The target was an HMA domain-containing protein from Acidobacteriaceae.

Target sequence: MFRRKFLQLATLASAGALAPMDALATVKTATYHVKGFSCITCATGLDTMLAKEKGIQSSKSTYPEGLVKVAYDPKQTNERSIVAFITDLGFTVDSNPA

Starting binder sequence: SESREEREFREFLEKLADIYFRMRRRLRELKARGGASPEELRRVLEEYIRELEKLGRERPSPEAREAVEFFKEVMRRVFEKAARS

Backbone model:
């Protein structure tokens, strides 16, 4: 049975591992308390921009709580870069509750 | 799951973000050529701000205005940092 998606092009076939795929062997999650959300649109805008950054799988921000949960590939990015991106936009990152 | 209205607004935000990232690429290119004067940087910034405003006028709403203002503010910060370099 051929499926472009299921071959993953790695064509390494069904390694059978339940959770990890070799292309995404590790996906890390980090949650940040972010200050500076002046509106609900700012949170959605941040998520939109983070999703376009290299190594970011997804982002979910809450307003007004300011919790930003980011899923990322640690081989392509890291928390320091993620925090730098957020602060460059004018937000303040208070802590990483991990 | 995301509603249709939420998806359409997210797609609008993605268009604004595309303008932002295009602006970031333009700044990198200017820097690679030895930079630009503060005056030239201001003109480039104004050009991208007009693109954001045009997109907001094509889909007027309170949320669209907020989004446009958010991206304008972000762009101003990036240009101010670039002008110091």
């Amino acid at each position: 049975m051929f499926r472009r998606k299921f071959l993953q092009l790695a064509t390494l076939a069904s390694a059978g591992a339940l959770a990890p795929m070799d292309a995404l062997a590790t996906v890390k999650t980090a949650t940040y308390h972010v200050k500076g959300f002046s509106c609900i649109t700012c949170a959605t805008g941040l998520d939109t921009m983070l999703a376009k950054e290299k190594g970011i799988q997804s982002s979910k921000s809450t307003y007004p709580e300011g919790l930003v949960k980011v899923a990322y590939d640690p081989k392509q990015t890291n928390e320091r870069s993620i925090v730098a991106f957020i602060t460059d936009l004018g937000f303040t990152v208070d802590s990483n509750p991990a | 799951s995301e509603s249709r209205e939420e998806r359409e607004f997210r797609e609008f935000l993605e268009k604004l973000a595309d303008i932002y990232f295009r602006m970031r690429r333009r700044l990198r290119e200017l820097k690679a050529r030895g930079g630009a004067s503060p005056e030239e940087l201001r003109r480039v910034l104004e050009e991208y701000i007009r693109e954001l405003e045009k997109l907001g006028r094509e889909r007027p709403s309170p949320e669209a205005r907020e989004a446009v203002e958010f991206f304008k503010e972000v762009m101003r910060r990036v240009f101010e940092k670039a002008a110091r370099s």

All structures and outcomes described here were computed from models of the binding interface, and none was measured.

The first trial changed binder valine 74 to arginine and produced a better predicted binder. Val74, in helix 3, had rested against target Leu89. Arginine kept that contact and added a hydrogen bond to the Leu89 backbone, while binder Arg77 gained one to the backbone of target Asp88. A long hydrogen-bond donor probably suited the carbonyl groups at this helix end. The variant became the parent sequence.

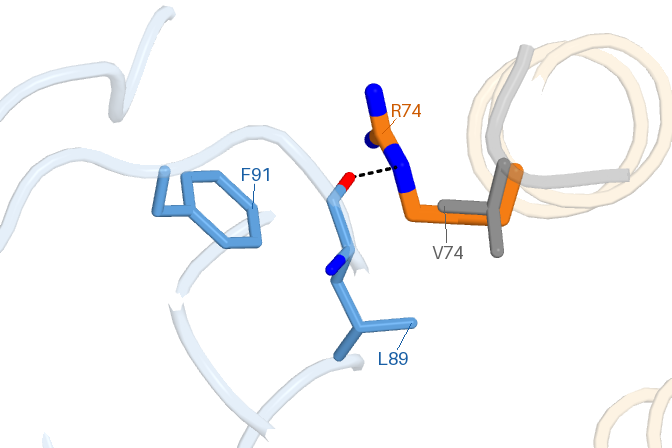
Valine 74 to arginine beside target Leu89 and Phe91, with the old side chain gray, the new one orange and target residues blue. Dashes in these pictures mark polar contacts in a single prediction; the description keeps to bonds found in a majority of the models.

Trial 2 combined tyrosine 20 to tryptophan, glutamate 66 to glutamine and lysine 81 to glycine. The predicted effect was strongly negative. Trp20, in binder helix 1, reached target Leu89, but the binder shifted, and helix 3 lost its hydrogen bond to target Thr41 and its salt bridge to target Asp88. No single mutation could be blamed.

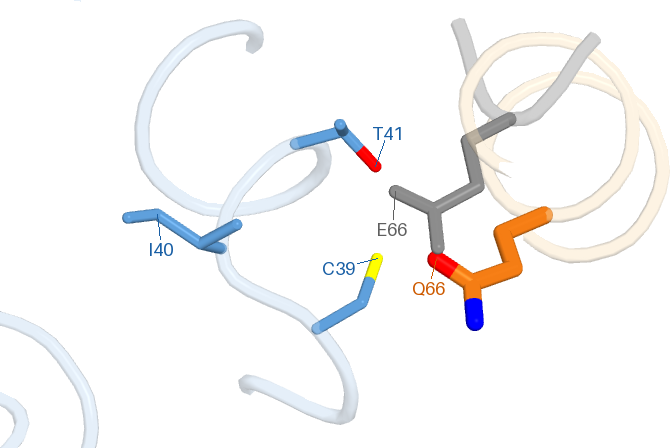
Glutamate 66 to glutamine near target Cys39, Ile40 and Thr41.

Phenylalanine 70 to tryptophan, in trial 3, was expected to hurt. Either ring lay against target Cys42, Gly45, Met49 and Phe91, so the contacts did not explain the decline. The larger indole may have fitted this hydrophobic patch less comfortably.

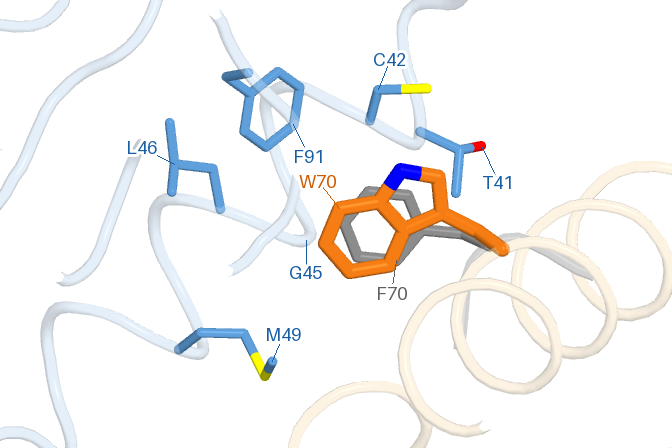
Phenylalanine 70 to tryptophan among target Cys42, Gly45, Met49 and Phe91.

Trial 4 introduced glutamate 14 to aspartate, arginine 26 to glutamate and phenylalanine 70 to histidine, giving a much poorer predicted binder. The shorter Asp14 lost target Lys52 and only grazed Thr48, while binder position 26 had no stable contact before or after. In a shifted pose, binder His70 hydrogen-bonded to the backbone of target Leu89 but gave up Cys42, Gly45 and Met49. Lost hydrophobic contact plausibly contributed, although the mutations were not separated.

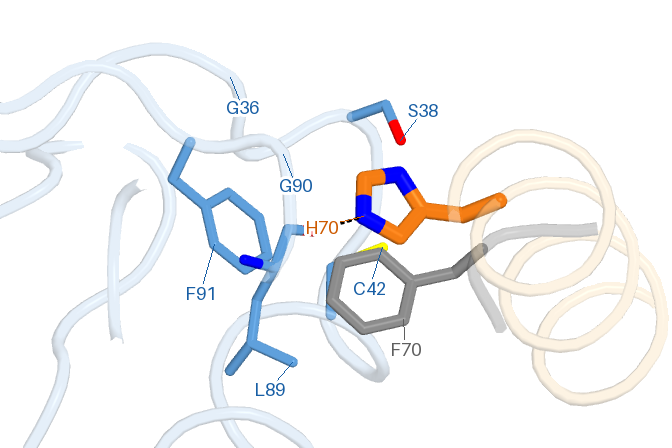
Phenylalanine 70 to histidine near target Cys42, Leu89 and Phe91, with the old binder laid onto the new pose.

In trial 5, glutamate 63 to serine had a negative predicted effect. Both residues, in helix 3, merely brushed target Thr41, offering no local explanation. Elsewhere, binder Glu14 lost contact with target Thr48, and binder Arg77 with target Leu89, so the effect may have been indirect.

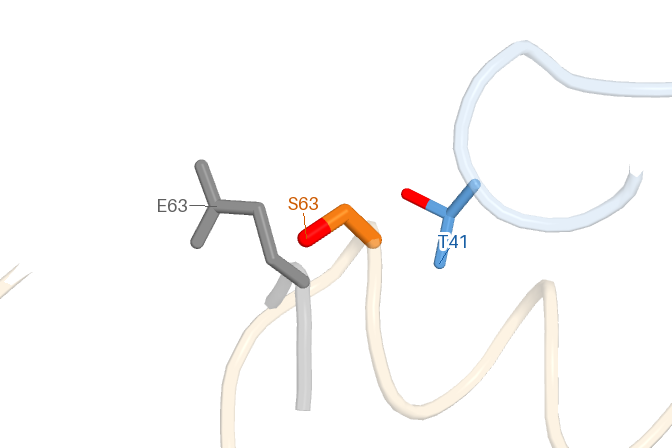
Glutamate 63 to serine beside target Thr41.

Trial 6 joined glutamate 14 to arginine, arginine 24 to leucine and glutamate 63 to proline, and was expected to hurt considerably. Binder Arg14 lost contact with the like-charged target Lys52, and binder Leu24 could not keep the salt bridge to target Glu53. Binder Pro63 remained at the fringe of target Thr41. Poorer charge pairing was one possible cause, and backbone strain from proline another.

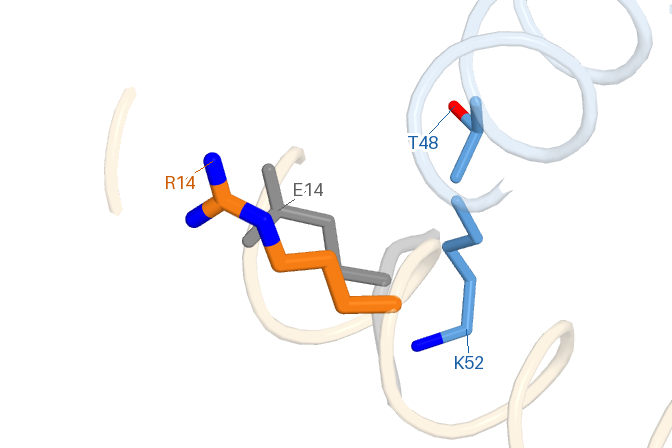
Glutamate 14 to arginine near target Thr48 and Lys52.

Trial 7 tested tyrosine 20 to glutamine, arginine 24 to leucine and phenylalanine 71 to leucine. The result was a far poorer predicted binder. In the parent sequence, Tyr20 and Phe71 had both met target Met49, and Arg24 had paired with target Glu53. The variant could not be placed reliably, so its contacts were unknown, but removing the rings and the charge together may have left too little to anchor it.

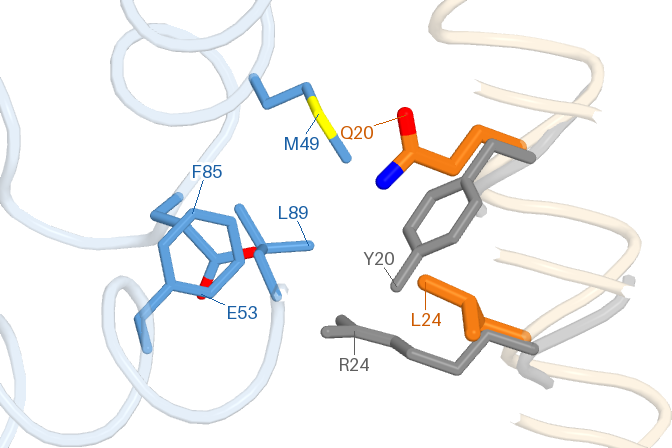
Tyrosine 20 to glutamine and arginine 24 to leucine near target Met49, Glu53, Phe85 and Leu89, with the variant laid onto the earlier pose.

For leucine 13 to valine, glutamate 14 to arginine and lysine 81 to methionine, in trial 8, the predicted effect was strongly negative. Binder Val13 still touched target Thr44 and Thr48. However, binder Arg14 again lost target Lys52, and the neutral Met81 gave up the salt bridge to target Asp88. The charge changes were likely contributors, though neither was tested alone.

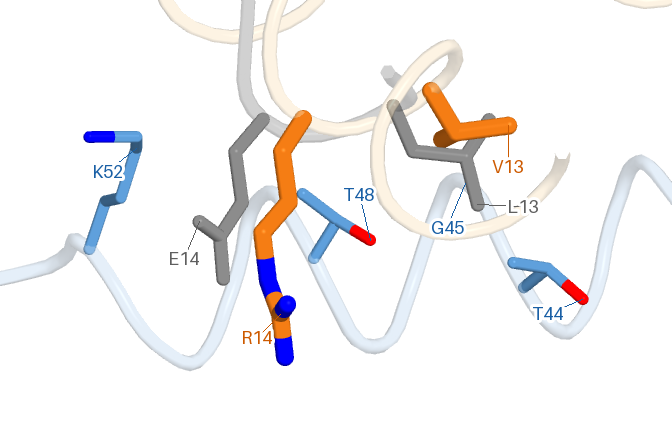
Leucine 13 to valine and glutamate 14 to arginine near target Thr44, Thr48 and Lys52.

Trial 9, tyrosine 20 to aspartate, yielded a much poorer predicted binder. Tyrosine had leaned on target Met49, which aspartate scarcely reached, and the neighboring binder Phe21 lost target Met49 and Phe85. A short, charged side chain was probably a poor partner for this nonpolar surface.

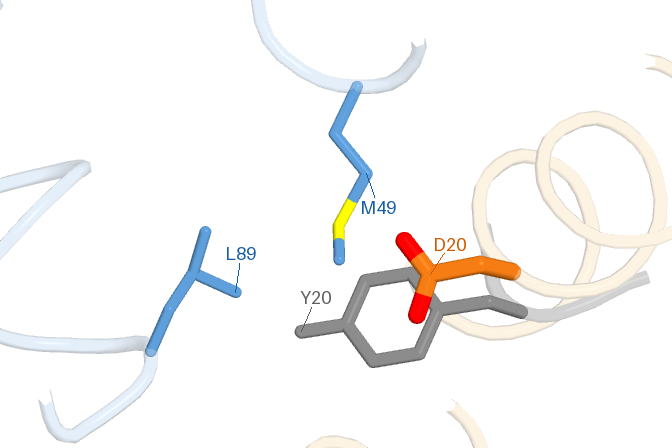
Tyrosine 20 to aspartate near target Met49 and Leu89.

Trial 10 changed tyrosine 20 to leucine and was expected to hurt, though less than aspartate. Leucine preserved the contact with target Met49, but the binder moved. Its Leu13 and Glu14 left target Thr48, and its Asp18 lost a salt bridge to target Lys52. New contacts elsewhere apparently did not compensate, suggesting that shape mattered at position 20 as well as hydrophobicity.

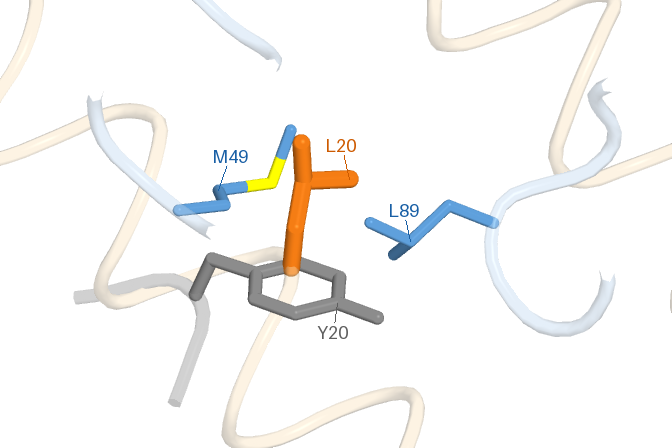
Tyrosine 20 to leucine near target Met49 and Leu89.

Trial 11 brought together tyrosine 20 to tryptophan, glutamate 66 to glutamine and arginine 77 to threonine, with a large negative predicted effect. As in trial 2, binder Trp20 gained target Leu89 and binder Gln66 lost target Thr41. The short Thr77 also forfeited arginine's hydrogen bond to the target Asp88 backbone and its contacts with Leu89 and Gly90. The mutations shared with trial 2 fell under suspicion, but neither was isolated.

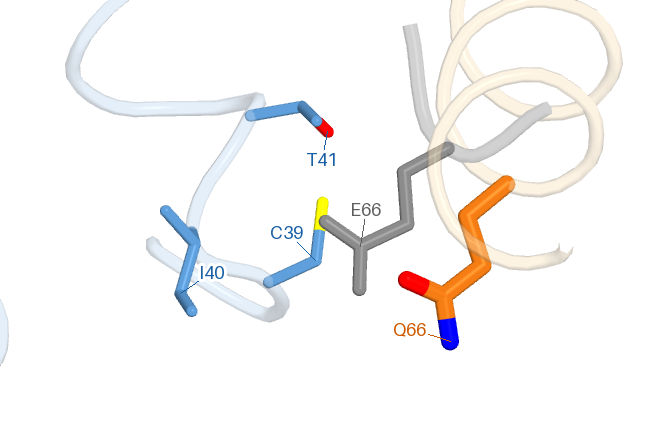
Glutamate 66 to glutamine beside target Cys39, Ile40 and Thr41.

Arginine 74 to tyrosine, in trial 12, made a far poorer predicted binder. The ring lay against target Leu89 and Phe91 but made no hydrogen bond to the Leu89 backbone, and binder Arg77 switched its backbone partner from target Asp88 to Gly90. Together with trial 1, this suggested that arginine's reach and hydrogen bonding mattered more than bulk.

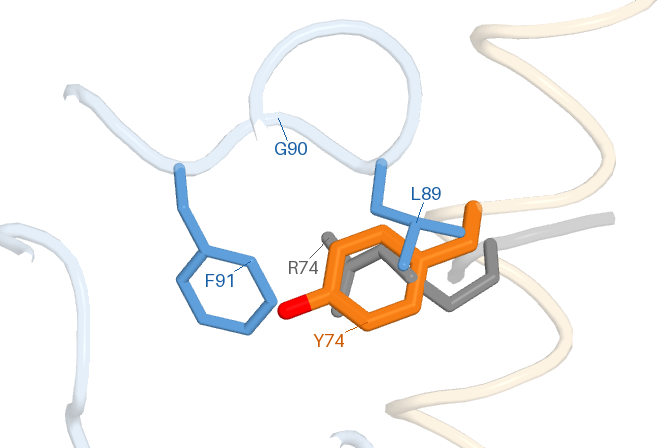
Arginine 74 to tyrosine near target Leu89, Gly90 and Phe91.

In trial 13, alanine 17 to threonine was expected to hurt greatly. Alanine, in helix 1, had touched target Lys52. Threonine also reached Thr48 and Met49, but binder Arg24 lost its salt bridge to target Glu53. The branched side chain may have crowded a close approach between helices, and threonine also favors helices less than alanine does.

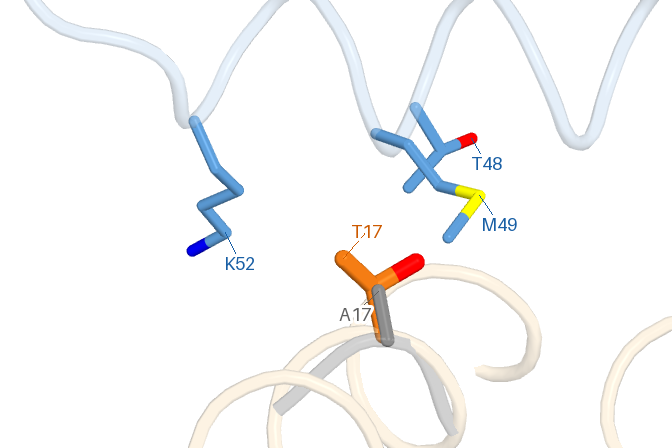
Alanine 17 to threonine near target Thr48, Met49 and Lys52.

Trial 14, leucine 13 to methionine, left predicted binding about the same. Methionine kept the contact with target Thr44 and lost that with Thr48, suggesting some tolerance at this helix 1 position. The parent sequence still carried only valine 74 to arginine.

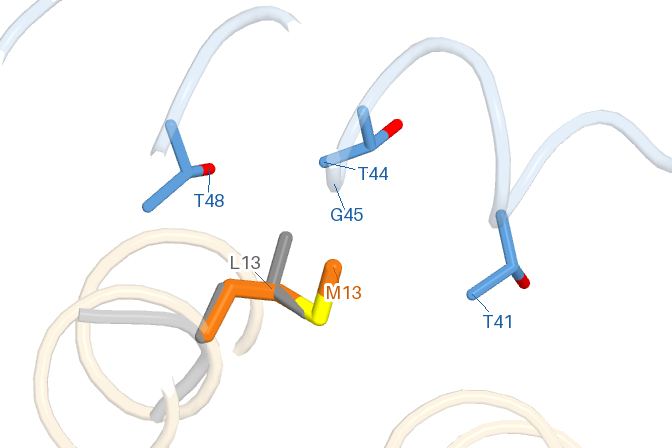
Leucine 13 to methionine near target Thr41, Thr44 and Thr48.

Trial 15 combined arginine 10 to glutamine, tyrosine 20 to phenylalanine and phenylalanine 21 to tyrosine. The predicted effect was positive. Binder Phe20, lacking tyrosine's hydroxyl, touched target Leu89 as well as Met49. Binder Tyr21 withdrew from target Met49, Lys52 and Phe85, and position 10 had no lasting contact in either form. As the binder shifted, its Phe9 met target Thr41, its Leu16 met Met49, and its Glu14 replaced Asp18 in the salt bridge to target Lys52, although its Glu66 lost the hydrogen bond to Thr41. Better coverage of the nonpolar surface may have explained the gain, but no one mutation could be credited. All three entered the parent sequence.

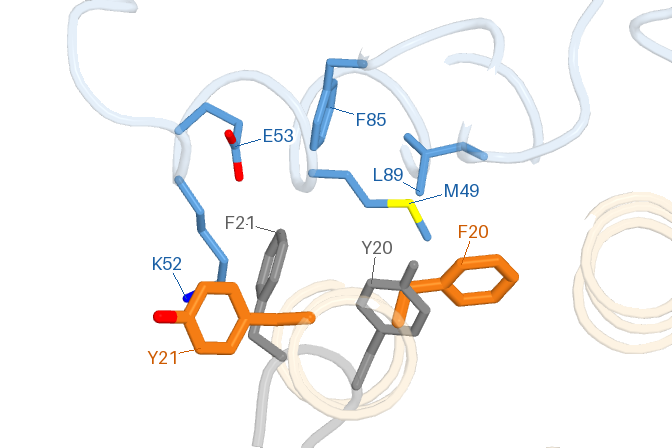
Tyrosine 20 to phenylalanine and phenylalanine 21 to tyrosine near target Met49, Lys52, Phe85 and Leu89.

Trial 16 changed valine 78 to proline and gave a much poorer predicted binder. Valine had sat against target Leu89, whereas proline made no persistent contact. The pose changed, separating binder Phe9 from target Thr41, and binder Leu16 and Ala17 from target Met49. Proline lacks the amide hydrogen needed for helical hydrogen bonding and probably disturbed helix 3.

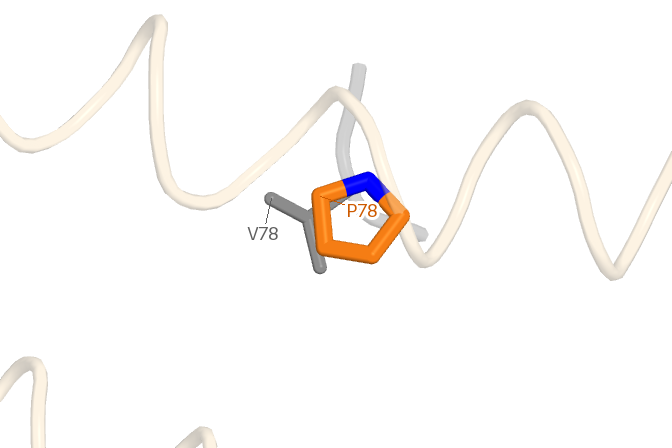
Valine 78 to proline, with the old binder laid onto the new pose and no target residue close enough to draw.

The best design was therefore that of trial 15, carrying Gln10, Phe20, Tyr21 and Arg74. It was a far better predicted binder than the starting design, and its interface was modelled with confidence.

Final binder sequence: SESREEREFQEFLEKLADIFYRMRRRLRELKARGGASPEELRRVLEEYIRELEKLGRERPSPEAREAVEFFKERMRRVFEKAARS

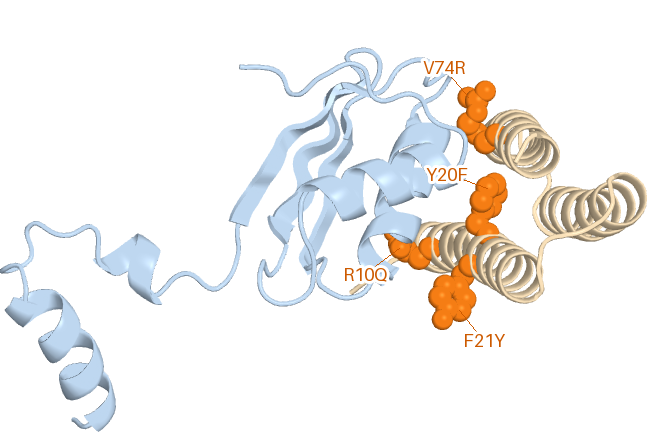
The whole final complex, with the target pale blue, the binder pale orange and side chains that differ from the start as orange spheres.

Overall, the predictions favored a binder that covered target Cys42, Met49, Leu89 and Phe91 with hydrophobic side chains from helices 1 and 3. Phenylalanines at binder positions 20, 70 and 71 formed this core, supported by Leu16, Val78 and a small alanine at 17. Binder Phe9 and Leu13 covered the nearby target threonines, with methionine tolerated at 13. Around the core, the favored design placed arginine at 74, finally hydrogen-bonded to the backbone of target Gly90, glutamate at 14 opposite target Lys52, and arginine at 24 opposite target Glu53.

Among single mutations in the binder, the predictions disfavored extra bulk at 17 or 70, aspartate or leucine at 20, serine at 63, tyrosine at 74 and proline at 78. Reversing the charge at 14 or removing it at 24, 66, 77 or 81 was also disfavored, though that evidence came only from combined mutations.